# Designing a minibinder for a DinB-like protein

Our target was a DinB-like domain-containing protein from Sphingobacterium.

Target sequence: MMEYKTAEAFEEVSDAFVDIIKNLDEEVLNTKPADGGWSPGQIGDHIRKSYASVDTMNGNSRETEREPDARIPEIKSTFLNFDIKMESPEGVLPTEKRIDKEKLLGALELRIRQSIDVIDNHDLTHTCTDYEIPEYGAFTRLEWLWFNIYHTQRHLKQLQDTVKALRKAD

Starting binder: SEEIEELLEMLFLVLEMIEQEEEEQEDSDDDDEEDDFELFVLYFAAALLFNRIFQEEEEEEEEEEEQ

This is the structural model for those sequences.
Amino acid sequence: MMEYKTAEAFEEVSDAFVDIIKNLDEEVLNTKPADGGWSPGQIGDHIRKSYASVDTMNGNSRETEREPDARIPEIKSTFLNFDIKMESPEGVLPTEKRIDKEKLLGALELRIRQSIDVIDNHDLTHTCTDYEIPEYGAFTRLEWLWFNIYHTQRHLKQLQDTVKALRKAD
Amino acid sequence: SEEIEELLEMLFLVLEMIEQEEEEQEDSDDDDEEDDFELFVLYFAAALLFNRIFQEEEEEEEEEEEQ
């Protein structure tokens, strides 16, 4: 199994993501860029929804009968291949509701703390048995964490670009 | 090829699951975060299958050209 600096990688990307949200006033958080893409708040809410995978990581588990990191390269290539555009951006349509900045930050920070607790207190090589991804089956805790890391990396780029676009329109 | 056909069938099933889940959410006042997570994972599964199909098609084309 390859060496993984999972806590370091997760903290780096999630802290960077949260810091951008913290530095936006609520009106900017809820402003869509001119091209009609997601507002920063919609991007943040999308990441909040995906971090619910920590509930699966805290659930039932079993010893893994394959390499515990076997799916990580494909997860990486799927999220970080910016030349492949999904018309529905990585899943769920964005909420139509105005984003409450303090609620979003509180929810993100709670999920981040829960994820760090998983890293510190659970065997990351175990398979999480409470949820199976169609076609792929169940992920290990390590695979869910790297799923969240790469997904957040993709949307961190999107968030940075969106904020930059909103500042230029100013 | 049989591998590509199997992948396409799996993708179709995932797309049907997505369509069904979206219809159920449109008919509900439910904004439950767990429903949103399930839909997110379905879209991710579709993206993975699409990426696999693309890679498999390129590998088969290279093998045919070498023969």
């Amino acid at each position: 199994m390859m060496e993984y600096k999972t806590a370091e990688a997760f903290e780096e990307v999630s802290d960077a993501f949260v810091d951008i949200i913290k530095n936006l006033d609520e009106e900017v958080l809820n402003t869509k860029p001119a091209d009609g893409g997601w507002s920063p708040g919609q991007i943040g809410d999308h990441i909040r929804k995906s971090y619910a995978s920590v509930d699966t990581m805290n659930g039932n588990s079993r010893e893994t009968e394959r390499e515990p990191d076997a799916r990580i390269p494909e997860i990486k290539s799927t999220f970080l291949n910016f030349d492949i555009k999904m018309e529905s951006p990585e899943g769920v349509l964005p909420t139509e509701k105005r984003i409450d900045k303090e609620k979003l930050l509180g929810a993100l920070e709670l999920r981040i703390r829960q994820s760090i607790d998983v890293i510190d207190n659970h065997d990351l090589t175990h398979t999480c048995t409470d949820y199976e991804i169609p076609e792929y089956g169940a992920f290990t805790r390590l695979e869910w964490l790297w799923f969240n890391i790469y997904h957040t990396q993709r949307h961190l780029k999107q968030l940075q670009d969106t904020v930059k676009a909103l500042r230029k329109a100013d | 090829s049989e591998e590509i056909e199997e992948l396409l069938e799996m993708l179709f099933l995932v797309l049907e699951m997505i369509e069904q889940e979206e219809e159920e959410q449109e008919d509900s006042d439910d904004d439950d975060e767990e429903d949103d997570f399930e839909l997110f994972v379905l879209y991710f599964a579709a993206a993975l299958l699409f990426n696999r199909i693309f890679q498999e098609e390129e590998e088969e084309e290279e093998e045919e050209e070498e023969q």

Every structure and binding effect here came from computation rather than measurement.

## The binder's two helices

The first design put tryptophan in place of the binder's Asp36, asparagine in place of both Tyr43 and Phe44, and glutamate in place of Leu48. Modeling suggested that it lost much affinity relative to the starting binder, our template. No reliable complex emerged. Phe44 had nestled among the target's Ile75, Thr78, Phe79 and Phe147, so losing hydrophobic bulk there may have contributed.

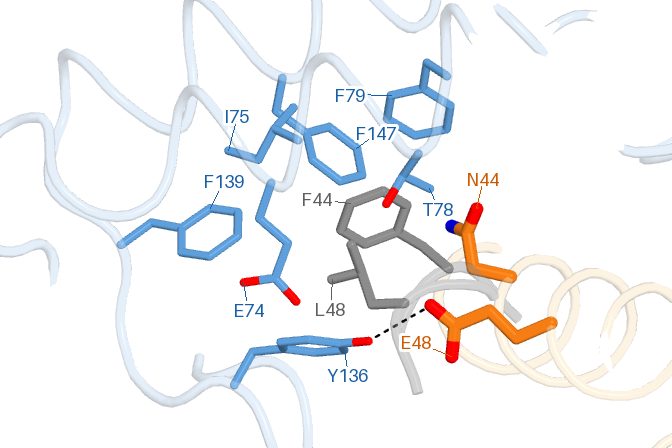
Asparagine in place of Phe44 and glutamate in place of Leu48, with old side chains gray, new ones orange and target residues, including Phe79 and Tyr136, blue. These views use one predicted model apiece and draw its polar contacts as dashes; the text follows the consensus of the predictions, so the two can differ.

Next came lysine in place of Met10, histidine in place of Phe37, asparagine in place of Leu49 and glutamate in place of Phe50. Our model suggested that these hindered recognition, and it could not place the binder with confidence. All four mutations made hydrophobic positions more polar, including Phe37, which had rested against the target's Ser50, Ser53 and Trp144.

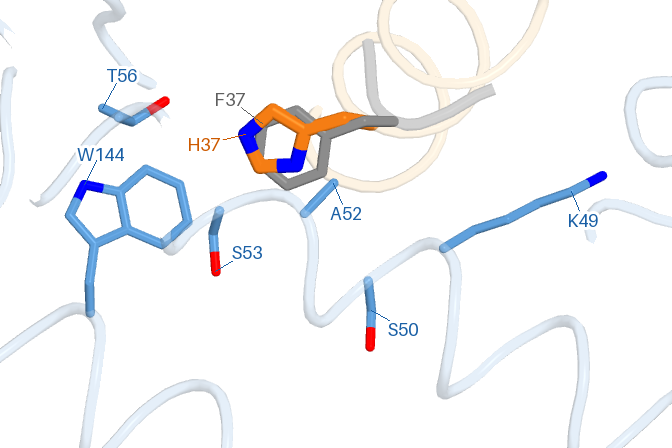
Histidine in place of Phe37, with target Ser50, Ser53 and Trp144.

With valine in place of Phe37, tyrosine in place of Phe40, and phenylalanine in place of both Leu48 and Leu49, the design was predicted to bind less favorably than the template. Phe40 had met the target's His46, Ser50, Phe147 and His151, but the new arrangement was too uncertain to explain the loss.

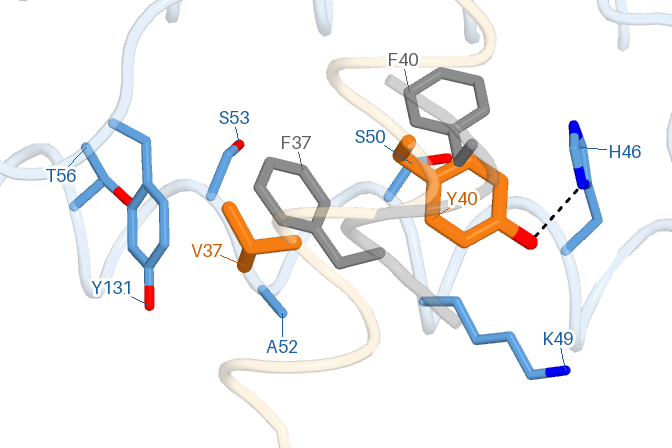
Tyrosine in place of Phe40 and valine in place of Phe37, with target His46, Ser50 and Ser53.

Another design had methionine in place of Val14, phenylalanine in place of Val41 and leucine in place of Tyr43. Modeling suggested a large loss of affinity, with no dependable binding geometry. Val41 had fitted against the target's Tyr131 and Ile133, where a ring might have been crowded. The starting binder remained the template.

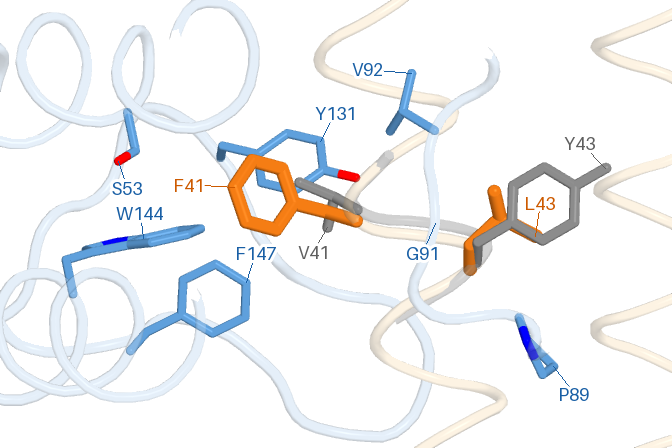
Phenylalanine in place of Val41 and leucine in place of Tyr43, with target Gly91 and Tyr131.

## The second helix and its surroundings

Then came threonine in place of Asp30, aspartate in place of Glu38 and methionine in place of Leu48. Our model suggested that these enhanced recognition, and this design became the template. Asp38 hydrogen-bonded to the target's Tyr131, which glutamate had only grazed. Met48 lost a backbone hydrogen bond to target Tyr136 but still lay against it and Glu74, and also reached Thr78. Thr30, in the loop, made no lasting contact. No single mutation could be credited.

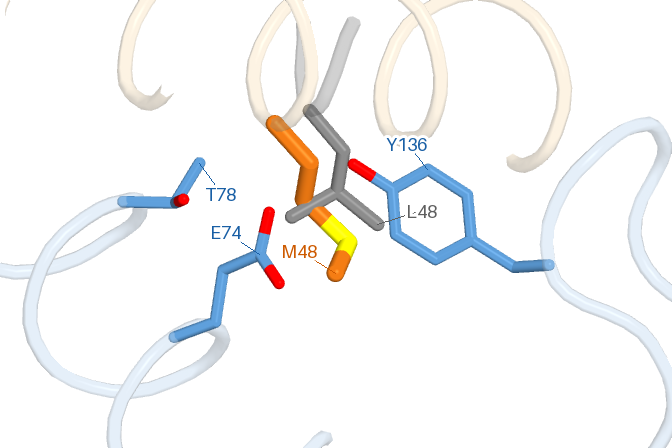
Methionine in place of Leu48, with target Glu74, Thr78 and Tyr136.

In simulations, the design with serine in place of Asp36 was predicted to bind about as favorably as the template, which stayed. Serine still touched the target's Lys49 but gave up the salt bridge, suggesting that this charge pair was dispensable.

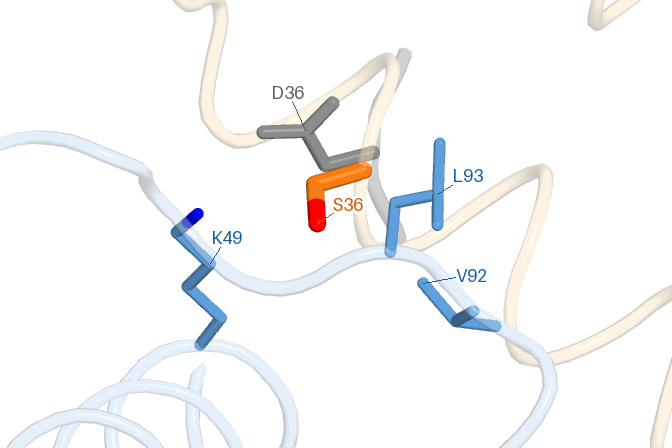
Serine in place of Asp36, with target Lys49.

With isoleucine in place of Phe40, modeling suggested that the binder gained affinity, and the mutation was carried forward. Isoleucine kept contact with the target's His46 and Ser50, while trading Phe147 and His151 for Lys49 and Val92. A compact, branched hydrophobic side chain may have suited this site better than a flat ring.

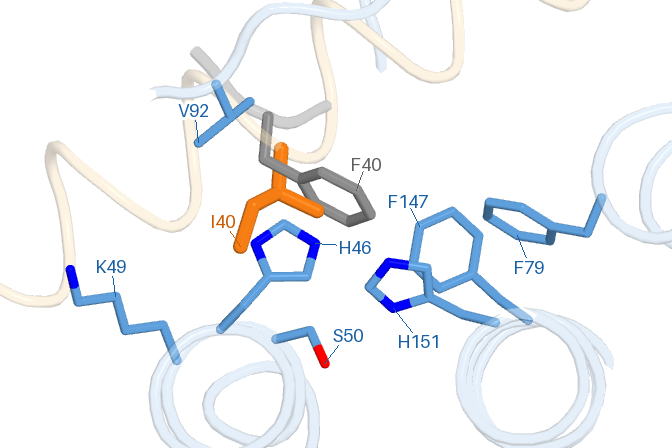
Isoleucine in place of Phe40, with target His46, Lys49, Ser50 and Val92.

Our model suggested that serine in place of Glu22, over on the first helix, had little effect on recognition. Both residues merely brushed the target's Gly91, so there was probably little to gain or lose. The template stood.

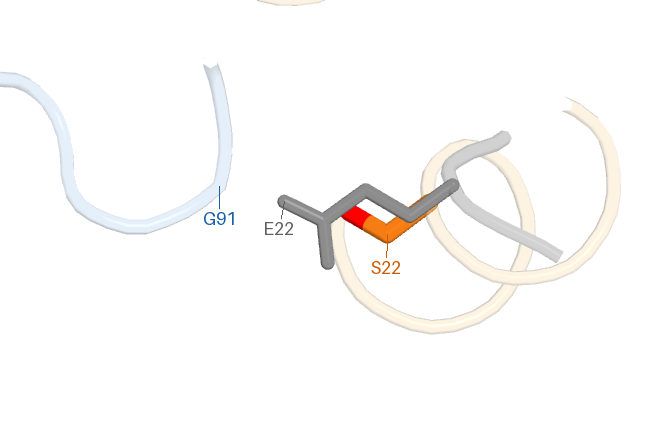
Serine in place of Glu22, with target Gly91.

A design with tryptophan in place of Phe37, histidine in place of Leu39 and tyrosine in place of Arg52 was predicted to bind far less favorably than the template. No trustworthy pose was found. Tyrosine could not preserve arginine's salt bridge to the target's Glu74, and tryptophan may have been too large for the space beside target Trp144.

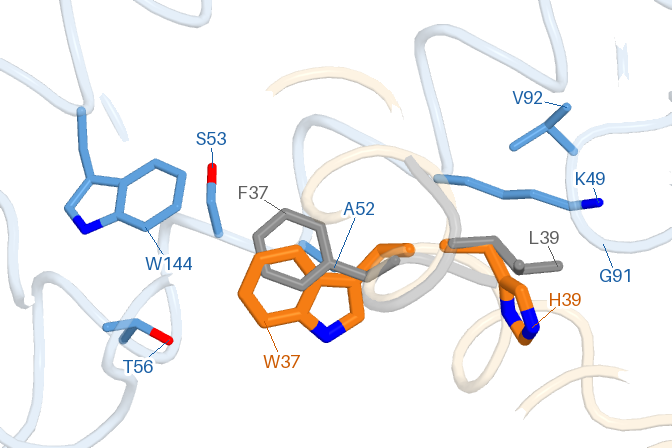
Tryptophan in place of Phe37 and histidine in place of Leu39, with target Ser53, Val92 and Trp144.

Next were histidine in place of Tyr43, tyrosine in place of Asn51 and phenylalanine in place of Arg52. Modeling suggested that the binder lost affinity. His43 kept the target's Gly91 and Val92 as neighbors. Tyr51 and Phe52 still touched target Ser77 and Glu74, respectively, but without the former hydrogen bond and salt bridge. Aromatic packing perhaps made a poor substitute for those polar interactions.

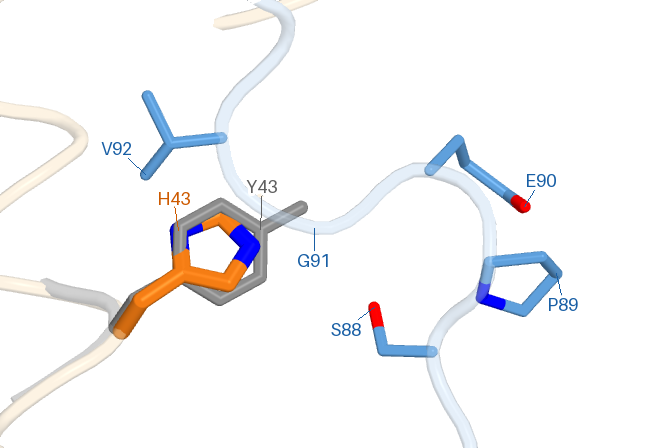
Histidine in place of Tyr43, with target Gly91 and Val92.

## The middle of the second helix

Our model suggested that lysine in place of Ile40 severely hindered recognition. Lysine still reached the target's His46 and Val92, but lost Ser50 and brought a positive charge close to Lys49. Repulsion, together with the cost of partly burying a charge, was a likely explanation.

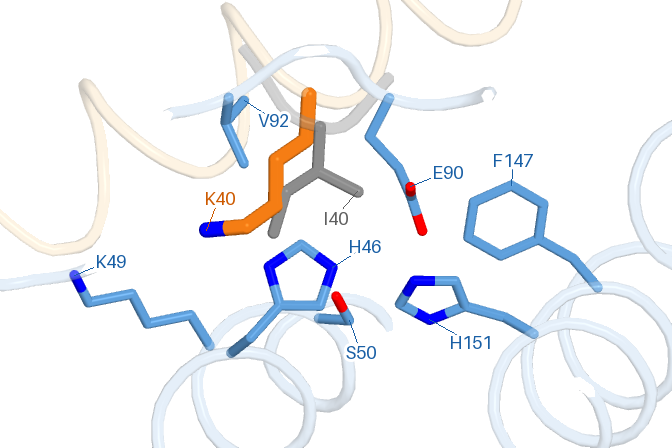
Lysine in place of Ile40, with target His46, Lys49 and Val92.

In simulations, the design with glutamine in place of Asp38 was predicted to bind about as favorably as the template, and it was not adopted. The neutral amide also hydrogen-bonded to the target's Tyr131, so a negative charge seemed unnecessary here.

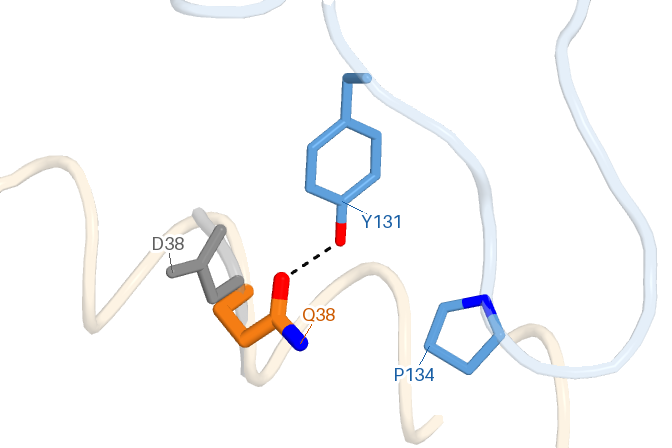
Glutamine in place of Asp38, with target Tyr131 and Pro134.

With histidine in place of Phe44, modeling suggested that the binder lost a great deal of affinity. Histidine kept the target's Phe79 and Phe147 and even gained a hydrogen bond to His151, but lost Ile75, Thr78 and Phe139. Apparently that bond could not compensate for putting a smaller, more polar ring into a largely hydrophobic pocket. The template kept its phenylalanine.

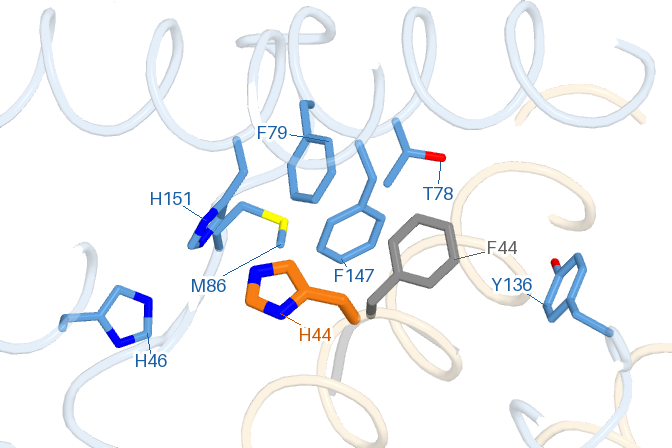
Histidine in place of Phe44, with target Phe79, Phe147 and His151.

## The first helix and the start of the second

Another design combined lysine in place of Met10, asparagine in place of Leu13, methionine in place of Asp36 and arginine in place of Asp38. Our model suggested that these enhanced recognition, making it the new template. Asn13 hydrogen-bonded to the target's Glu135, and Lys10 lay against that same acidic residue, which may have favored polar partners. Met36 touched target Lys49 without a salt bridge, while Arg38 and Asn51 lacked the earlier hydrogen bonds to target Tyr131 and Ser77. The gain belonged to the combination.

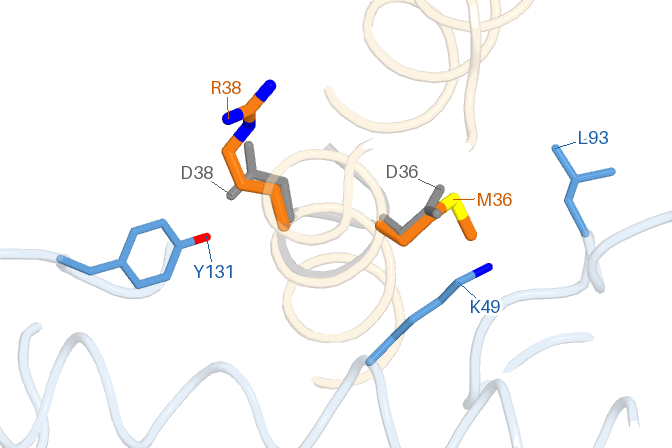
Methionine in place of Asp36 and arginine in place of Asp38, with target Lys49 and Tyr131.

With isoleucine in place of Val14, aspartate in place of Glu33 and valine in place of Ile40, simulations predicted that the design would bind less favorably than the template. Ile14 added contact with the target's Pro134. Asp33, however, kept the salt bridge to target Arg48 while losing the one to Arg111, and Val40 exchanged target His46, Lys49 and Ser50 for Phe147. The two shortened side chains may have lacked reach.

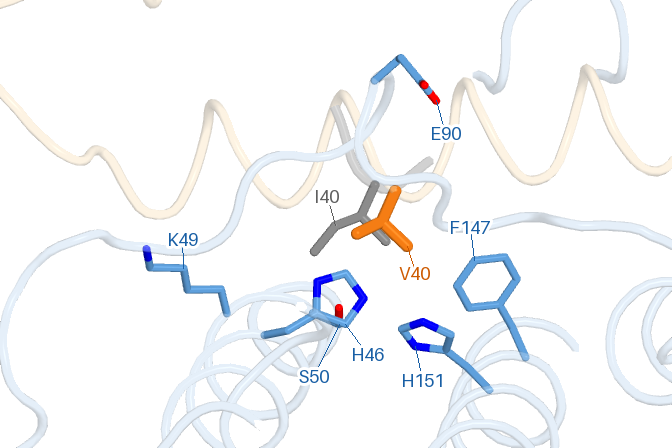
Valine in place of Ile40, with target His46, Lys49, Ser50 and Phe147.

Then came serine in place of Asp31, tyrosine in place of both Met36 and Phe37, and phenylalanine in place of Met48. Modeling suggested that the binder lost affinity, even though Tyr36 and Tyr37 formed hydrogen bonds to the target's His46 and Thr56. Ser31 let go of target Lys97, and the binder's Glu33 lost its salt bridge to target Arg111. Those losses may have mattered, but the contacts did not settle the cause.

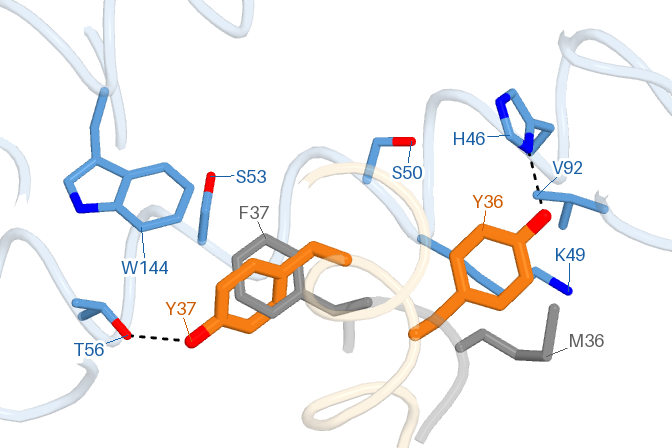
Tyrosine in place of both Phe37 and Met36, with target His46, Thr56 and Trp144.

## The whole interface

The best design was the template carrying Lys10, Asn13, Thr30, Met36, Arg38, Ile40 and Met48, and it was predicted to bind far better than the starting binder.

Its sequence: SEEIEELLEKLFNVLEMIEQEEEEQEDSDTDDEEDMFRLIVLYFAAAMLFNRIFQEEEEEEEEEEEQ

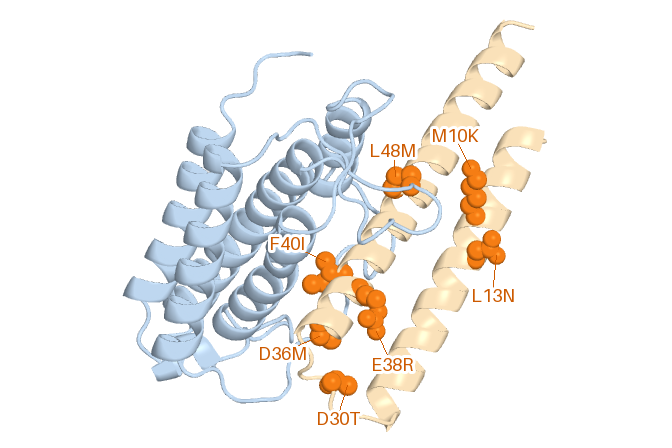
The whole final complex, with the target pale blue, the binder pale orange and side chains that differ from the start as orange spheres.

So what did this target want? The predictions favored a hydrophobic face on the binder's second helix, most clearly phenylalanine at 44, in the pocket around target Phe79 and Phe147, and isoleucine at 40, beside target His46 and Lys49. The binder's Phe37, Val41, Tyr43 and Met48 extended that face, though they were only ever changed alongside other residues.

Around it, the favored design paired binder Glu33 with target Arg48 and Arg111, binder Arg52 with target Glu74, and binder Lys10 and Asn13 with target Glu135. Binder positions 36 and 38 did not appear to need an acid. The predictions argued against lysine at 40, against histidine at 44 and, more tentatively, against replacing Phe37 or giving up the salt bridges of Glu33 and Arg52.